The target is a leucine-rich repeat-containing N-terminal plant-type domain-containing protein from Mesangiospermae.

Target sequence: MDYHNPNYATSLYHFIPSPLFLGKQIAPNAFQTTPKLHILDLSGNAGCLPEHPELSSMPELQELYLRRMQISVFPAEIMSLKQLRTLDLSQNSLQHIPQGVKDMTSLTQLDLSDNNISALPPELGMLEPSLQVLKLDGNPLRSIRRTILDRGTKAILKYLKERVAED

Starting minibinder: MSRKRRVTRTAIVKVPLGPFNAALAGMAIRRGLAKLGKPPDAAEDYDITMSFPPPPSPEADEKPVTVTFERDE

Computed backbone of the complex, before any changes:
Amino acid sequence: MDYHNPNYATSLYHFIPSPLFLGKQIAPNAFQTTPKLHILDLSGNAGCLPEHPELSSMPELQELYLRRMQISVFPAEIMSLKQLRTLDLSQNSLQHIPQGVKDMTSLTQLDLSDNNISALPPELGMLEPSLQVLKLDGNPLRSIRRTILDRGTKAILKYLKERVAED
Amino acid sequence: MSRKRRVTRTAIVKVPLGPFNAALAGMAIRRGLAKLGKPPDAAEDYDITMSFPPPPSPEADEKPVTVTFERDE
Repeated sequence: MDYHNPNYATSLYHFIPSPLFLGKQIAPNAFQTTPKLHILDLSGNAGCLPEHPELSSMPELQELYLRRMQISVFPAEIMSLKQLRTLDLSQNSLQHIPQGVKDMTSLTQLDLSDNNISALPPELGMLEPSLQVLKLDGNPLRSIRRTILDRGTKAILKYLKERVAED
Repeated sequence: MSRKRRVTRTAIVKVPLGPFNAALAGMAIRRGLAKLGKPPDAAEDYDITMSFPPPPSPEADEKPVTVTFERDE
């Protein structure tokens, strides 16, 4: 099956009935010649980001630009990118930011400007030690006072961190 | 001590239209290396940047992708 999947040693499929064959054969991640892809810009490709783009196959990704892609749901795979430093999701249609962003501890720049976000998860504040630039302009952020927003990234993150439940 | 310099090589390759995924990115990298006369496993030697512009026309069935390969030599 050497067709249109040149990144595979052999064809990849759906089902696998034999555990032994799977153990010796091509696992899905074994097909990836592991490209050292550090920077990926898909900006302006509206509708081209599928639900499962397999971003976890690019573990060395440091910068990801997804501006103007008509994204309405935060792509969950982004939270598995442990080396990601820059994430640009500006000019999309996001309404919610998941709590799991707290685990993206390599992030230094996060651009969420020009979306439909009305509230941020308090857990975003847990990035305060690492996140240097948080852009939020152009969102209907009703849950945060304007005076805090105007003070910039550090003030916003401290405000959010103070609201994390401690049990 | 021999001098090292930063070398940047760029290829523009065509890939099929469609949703982005890891297979599409891998295709772009392999085609970029081939254009530069490099074997596919040379990808491990480079820092790679990839840019997917919108397709050039509505009738296109492929789009150009810019792939940049950078390393110290």

All structures and binding outcomes here are computational predictions, and none has been measured.

## Variant 1: S51R

Imagine a binder that differs from the starting baseline only by S51R. How does its affinity compare?

Result: Predicted affinity is higher. On the binder's second strand, S51 only grazes target D41, while arginine packs against it. A long, positive side chain plausibly suits this acidic neighbor. S51R joins the baseline.

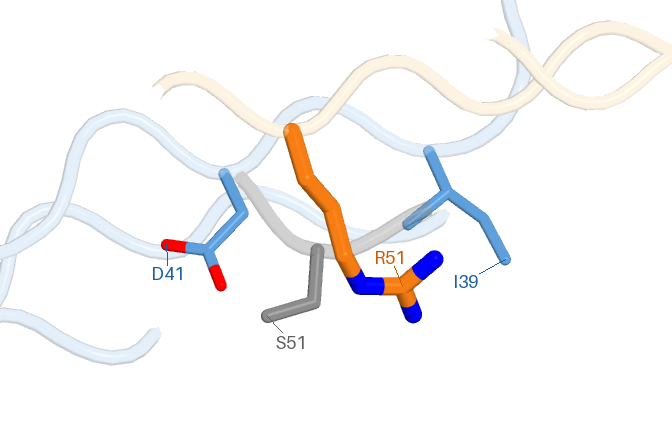
S51R beside target I39 and D41, with the old side chain gray, the new one orange and target residues blue. These views use one predicted model apiece and draw its polar contacts as dashes; the text counts only contacts that most of the models share.

## Variant 2: T49W

Does the T49W variant bind more tightly than the baseline?

Result: No; predicted binding is far weaker. Both side chains rest against target I39 from the second strand. The large indole may fit poorly, though the contacts alone do not explain the drop. T49 stays.

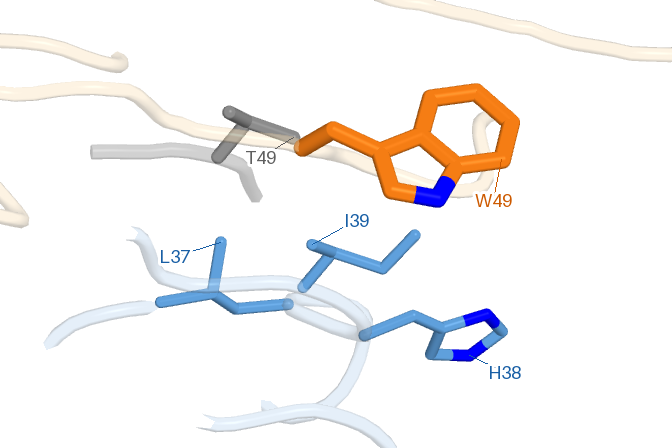
T49W with target L37, H38 and I39.

## Variant 3: E44Y

Compared with the baseline, does E44Y improve binding?

Result: Yes, modelled binding improves. In the binder's second helix, E44 hydrogen-bonds to target T33. Tyrosine bonds to the T33 backbone and also lies against target T34 and P35. The ring's added surface probably outweighs a lost contact between binder I48 and target K36. E44Y is kept.

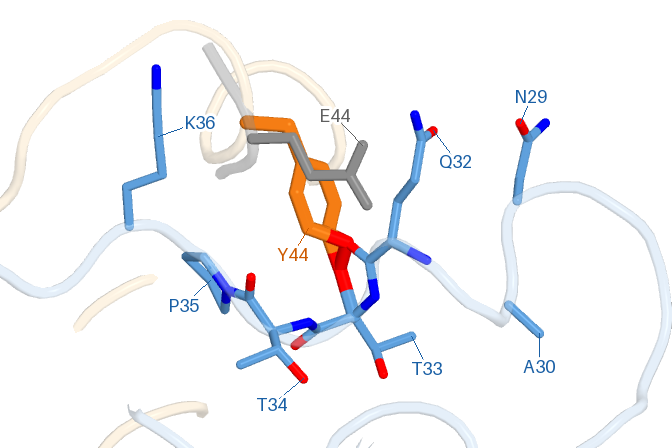
E44Y among target residues including T33, T34 and P35.

## Variant 4: N21R

Suppose the only change to the baseline is N21R. What happens to affinity?

Result: Predicted affinity is far lower. Binder loop residue N21 brushes target P53 and E54, whereas arginine sits loosely by target A27 and A30 in a shifted pose. Binder residues 23 to 25 gain backbone hydrogen bonds, but P19 leaves target P50, and F20 leaves target L40 and L42. That hydrophobic packing seems the more valuable. N21 stays.

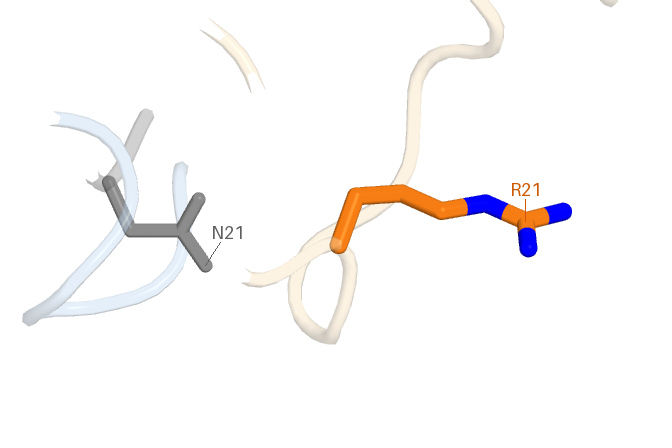
N21R, with the old binder laid onto the new pose.

## Variant 5: N21K

Is the N21K variant a tighter binder than the baseline?

Result: No; computed binding is weaker. Like arginine, lysine ends up skimming target A27 and A30, and binder P19 and F20 lose the same packing. The penalty is smaller, but both swaps suggest that a long, positive side chain here unsettles the loop's placement. The baseline is unchanged.

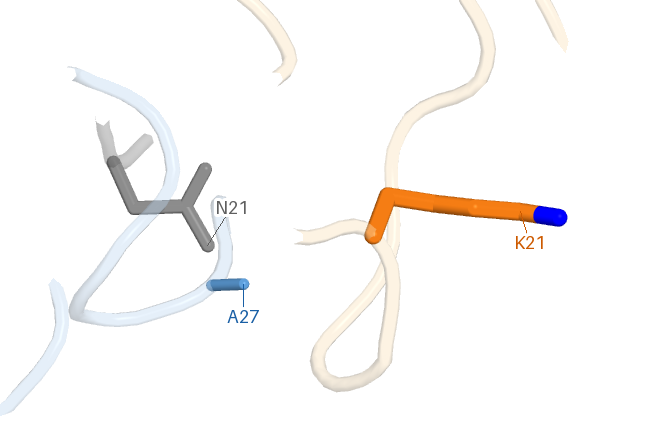
N21K near target A27, with the old binder overlaid on the new pose.

## Variant 6: A22M

Does A22M improve on the baseline's binding?

Result: No, predicted binding is on a par. In the binder's first helix, methionine keeps alanine's packing and backbone hydrogen bond with target E54 and also reaches S57 and M58. The pose shifts, bringing binder Y44 against target F31 and taking binder M50 off target L40. Gains and losses may cancel, and A22 stays.

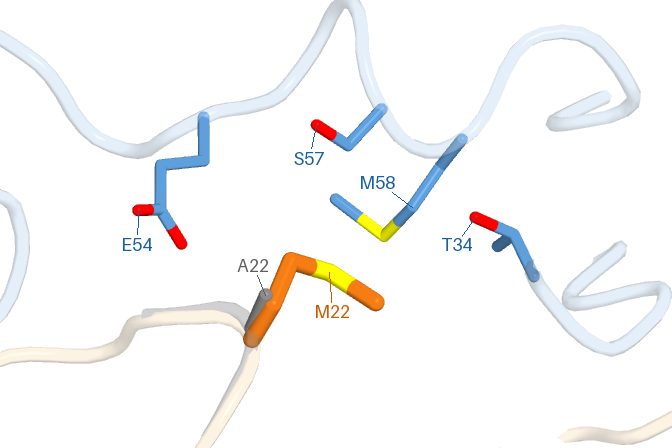
A22M with target E54, S57 and M58, the old binder superimposed on the new pose.

## Variant 7: I29E

Picture the baseline with I29E alone. How does its affinity compare?

Result: Expected affinity is lower. I29, in the binder's first helix, rests on target P35; glutamate meets T34 instead. The pose moves, and binder F20 trades target L40 and C48 for I26, A27 and F31. A charged group is probably a poor partner for the nonpolar proline ring. The swap is dropped.

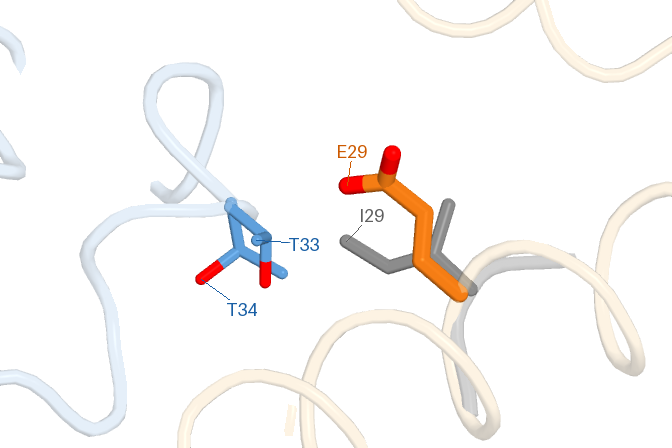
I29E near target T33 and T34, with the old binder laid onto the new pose.

## Variant 8: I48H

Does the I48H variant hold the target more tightly than the baseline?

Result: No; modelled binding is far weaker. On the second strand, histidine retains isoleucine's backbone hydrogen bonds to target K36, H38 and I39 and its packing on L37, and adds packing on K36. However, the pose shifts and binder A22 stops packing against target E54. A flat, polar ring may suit this spot less than a branched aliphatic chain. I48 stays.

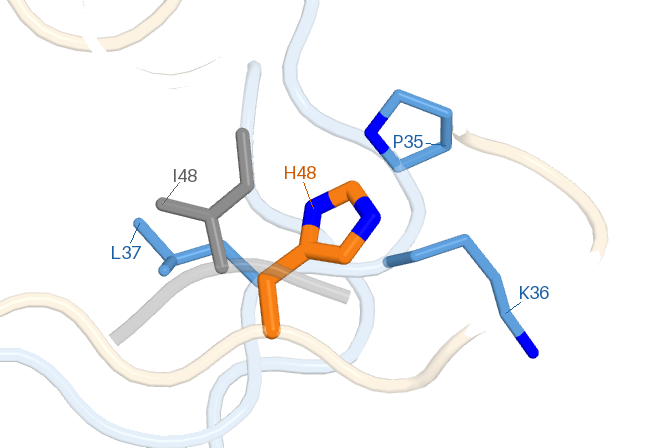
I48H beside target P35, K36 and L37.

## Variant 9: P53A

Set against the baseline, does the binder swap P53A improve binding?

Result: Yes, predicted binding improves. In the loop after the second strand, proline makes a backbone hydrogen bond to target N45, which alanine scarcely reaches. Binder M50 also loses contact with target L40. These losses do not explain the gain, though a less constrained loop might. P53A is carried forward.

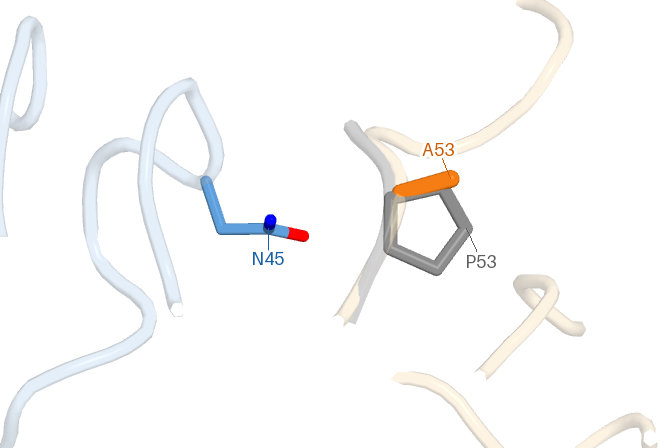
Binder swap P53A next to target N45.

## Variant 10: P19V

If P19V is the only difference from the baseline, how does affinity compare?

Result: Computed affinity is far lower. Binder loop residue P19 lies against target P50, while valine lands on target A27 in a changed pose. Neighboring F20 gives up target L40, L42 and C48 for the stretch from Q25 to A27. Proline's rigidity may hold this loop in place, and P19 is retained.

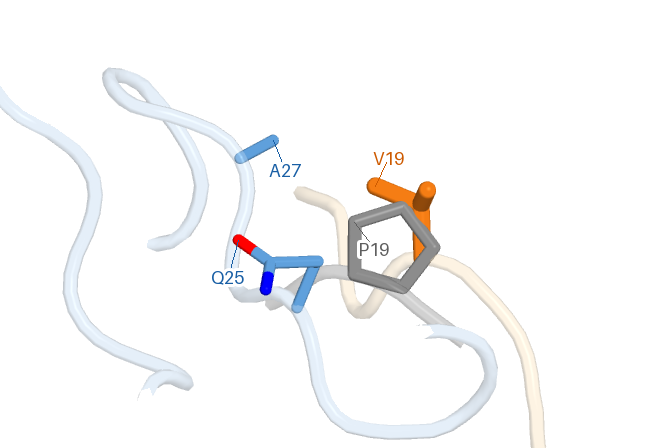
P19V with target Q25 and A27, the old binder overlaid on the new pose.

## Variant 11: Y44V

Does Y44V make binding tighter than the baseline's?

Result: No; predicted binding is weaker. From the second helix, tyrosine covers target F31, T33 and P35 and hydrogen-bonds to the T33 backbone. Valine merely grazes target K36, and binder A43 loses target P35. Short and without a hydroxyl, valine apparently cannot span this loop. Y44 stays.

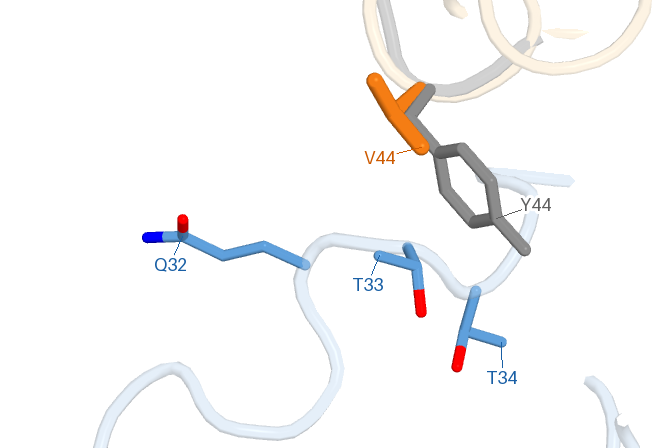
Y44V near target Q32, T33 and T34, with the old binder laid onto the new pose.

## Variant 12: A22L

Relative to the baseline, does the A22L version bind better?

Result: No, modelled binding is comparable. Leucine preserves alanine's backbone hydrogen bond to target E54 and adds packing on E54, S57 and M58. As with methionine, extra hydrophobic contact from this first-helix position seems to bring little. A22 remains.

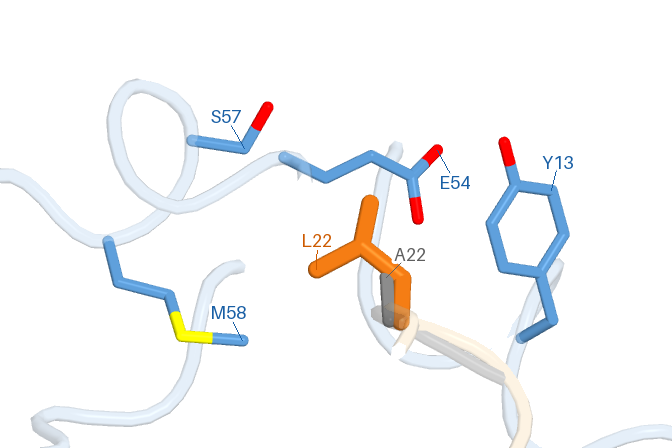
A22L with target E54, S57 and M58, the old binder superimposed on the new pose.

## Variant 13: P40L

Imagine the baseline carrying P40L. Where does its affinity stand?

Result: Predicted affinity is roughly unchanged. In the binder's second helix, P40 only just reaches target F31, and leucine packs against it. The pairing is chemically reasonable but may be too peripheral to matter. The swap is not kept.

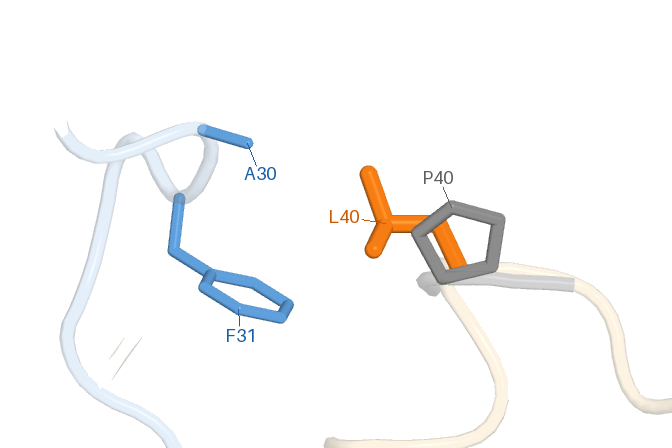
P40L by target A30 and F31, with the old binder overlaid on the new pose.

## Variant 14: I48Y

Does the I48Y variant bind more tightly than the baseline?

Result: No; computed binding is far weaker. Tyrosine keeps target L37 and adds packing on K36, but loses the strand's backbone hydrogen bond from this position to I39. Binder A22 loses its bond to target E54, and binder I29 and A43 leave target P35. Together with histidine, this suggests that rings fit badly here. I48 stays.

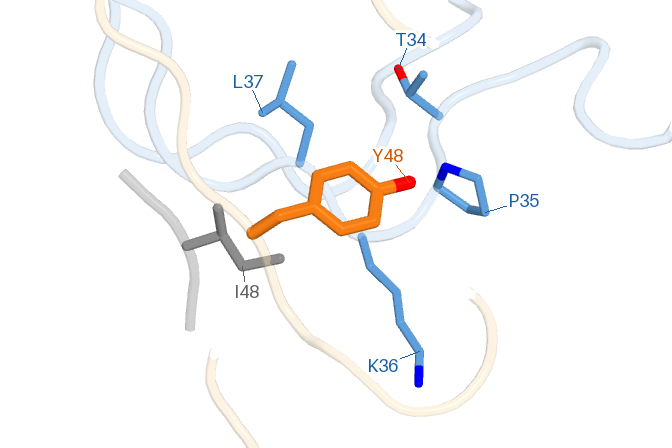
I48Y alongside target T34, P35, K36 and L37.

## Variant 15: F52V

Compared with the baseline, is binding improved by F52V?

Result: No, expected binding is on a par. On the second strand, valine keeps phenylalanine's backbone bonds to target D41 and N45 and its packing on L42. It loses target L40, which binder M50 picks up, perhaps in compensation. Binder I29 also loses target P35, and binder K63 its bond to target N45. F52 remains.

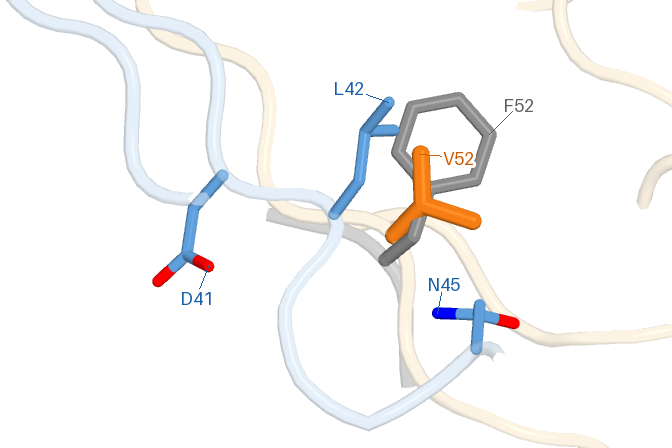
F52V with target D41, L42 and N45, the old binder laid onto the new pose.

## Variant 16: M50W

Suppose a variant differs from the baseline only by M50W. How does its affinity compare?

Result: Predicted affinity is far lower. Binder M50 packs against target L37 and pairs its backbone with I39 and D41. The tryptophan variant has no reliably modelled arrangement, so its contacts are unknown. Its bulk may obstruct the strand pairing. The swap is dropped.

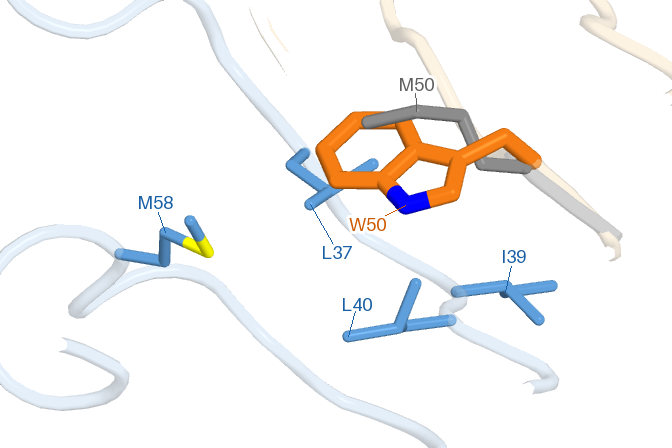
M50W laid onto the earlier design's pose, with target L37, I39, L40 and M58.

## Variant 17: A43R

Is binding tighter with A43R than in the baseline?

Result: No; modelled binding is weaker. From the second helix, A43 nestles against target F31 and P35, whereas arginine only brushes target K36. Binder Y44 loses its hold on target T33, and A22 its bond to target E54. A large, charged side chain probably suits this nonpolar patch poorly. A43 stays.

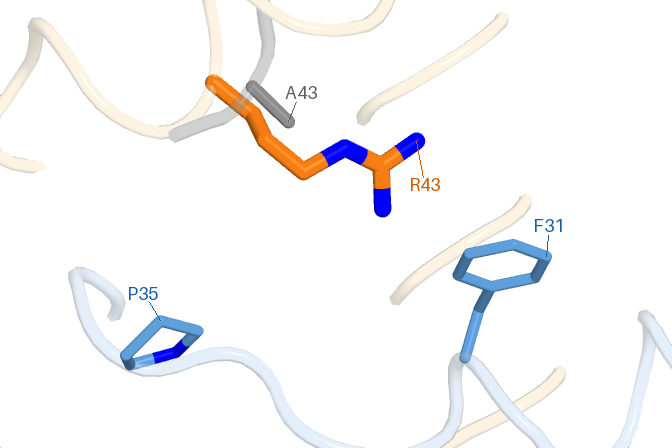
A43R beside target F31 and P35.

## Variant 18: F20L

Does the F20L version improve on the baseline's binding?

Result: No, predicted binding declines sharply. Binder loop residue F20 sits against target L40, L42 and M58, with a backbone hydrogen bond to C48. Leucine instead meets target I26 and bonds to A27 in a displaced pose, which also brings binder D47 near the like-charged target E60. The aromatic ring appears to anchor the loop, and F20 is retained.

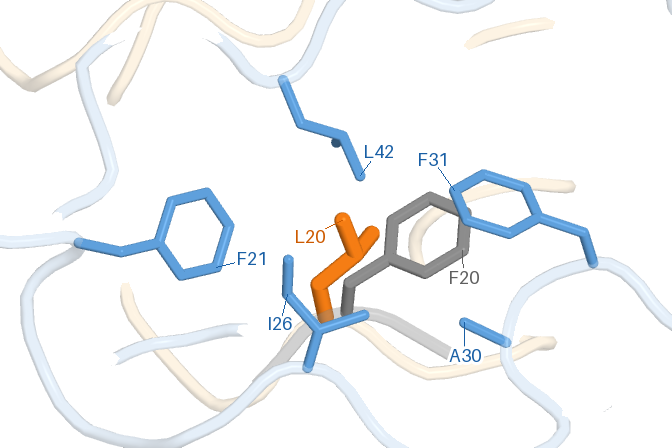
F20L near target I26, F31 and L42, with the old binder overlaid on the new pose.

## Variant 19: M50L

Picture the baseline with M50L as its only change. How does affinity compare?

Result: Computed affinity is higher. Like methionine, leucine packs against target L37 and keeps the strand's backbone bonds to I39 and D41. The unchanged contacts leave the gain unexplained, though a less flexible side chain may be easier to hold in place. M50L joins the baseline.

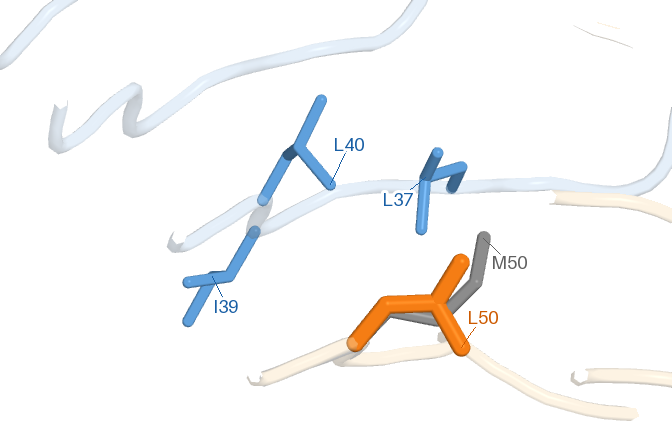
M50L with target L37, I39 and L40.

## What the predictions favor

The best design overall combines S51R, E44Y, P53A and M50L, and is predicted to bind far better than the start, with a confidently modelled interface.

Final sequence: MSRKRRVTRTAIVKVPLGPFNAALAGMAIRRGLAKLGKPPDAAYDYDITLRFAPPPSPEADEKPVTVTFERDE

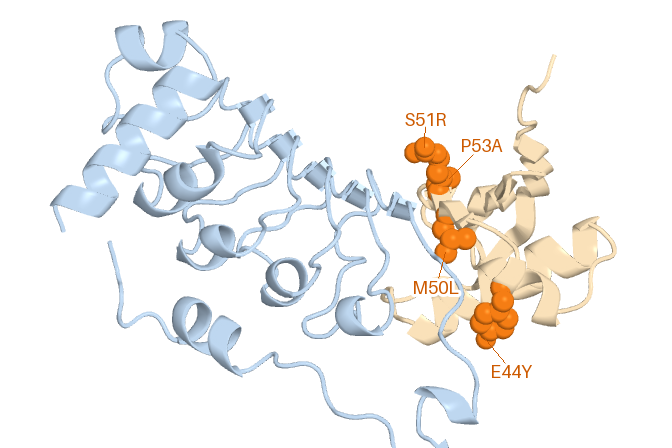
The whole final complex, with the target pale blue, the binder pale orange and side chains that differ from the start as orange spheres.

The predictions favor a binder strand whose positions 48, 50 and 52 pair their backbone with the target between K36 and D41. Aliphatic I48 and L50 suit target L37, modest T49 suits target I39, and positive R51 forms a salt bridge with target D41 in the final model. Binder position 52 accepts phenylalanine or valine, and alanine is preferred to proline at 53.

Two other patches support the strand. Rigid P19 and aromatic F20 seat a binder loop on target P50, L40, L42 and M58, while small A43 and aromatic, hydrogen-bonding Y44 cover the target loop from T33 to P35.

Larger hydrophobic residues at binder positions 22 and 40 bring no predicted gain. The models disfavor rings at 48, tryptophan at 49 or 50, long positive side chains at 21, arginine at 43 and glutamate at 29, as well as trading the rings of P19, F20 or Y44 for branched aliphatic side chains.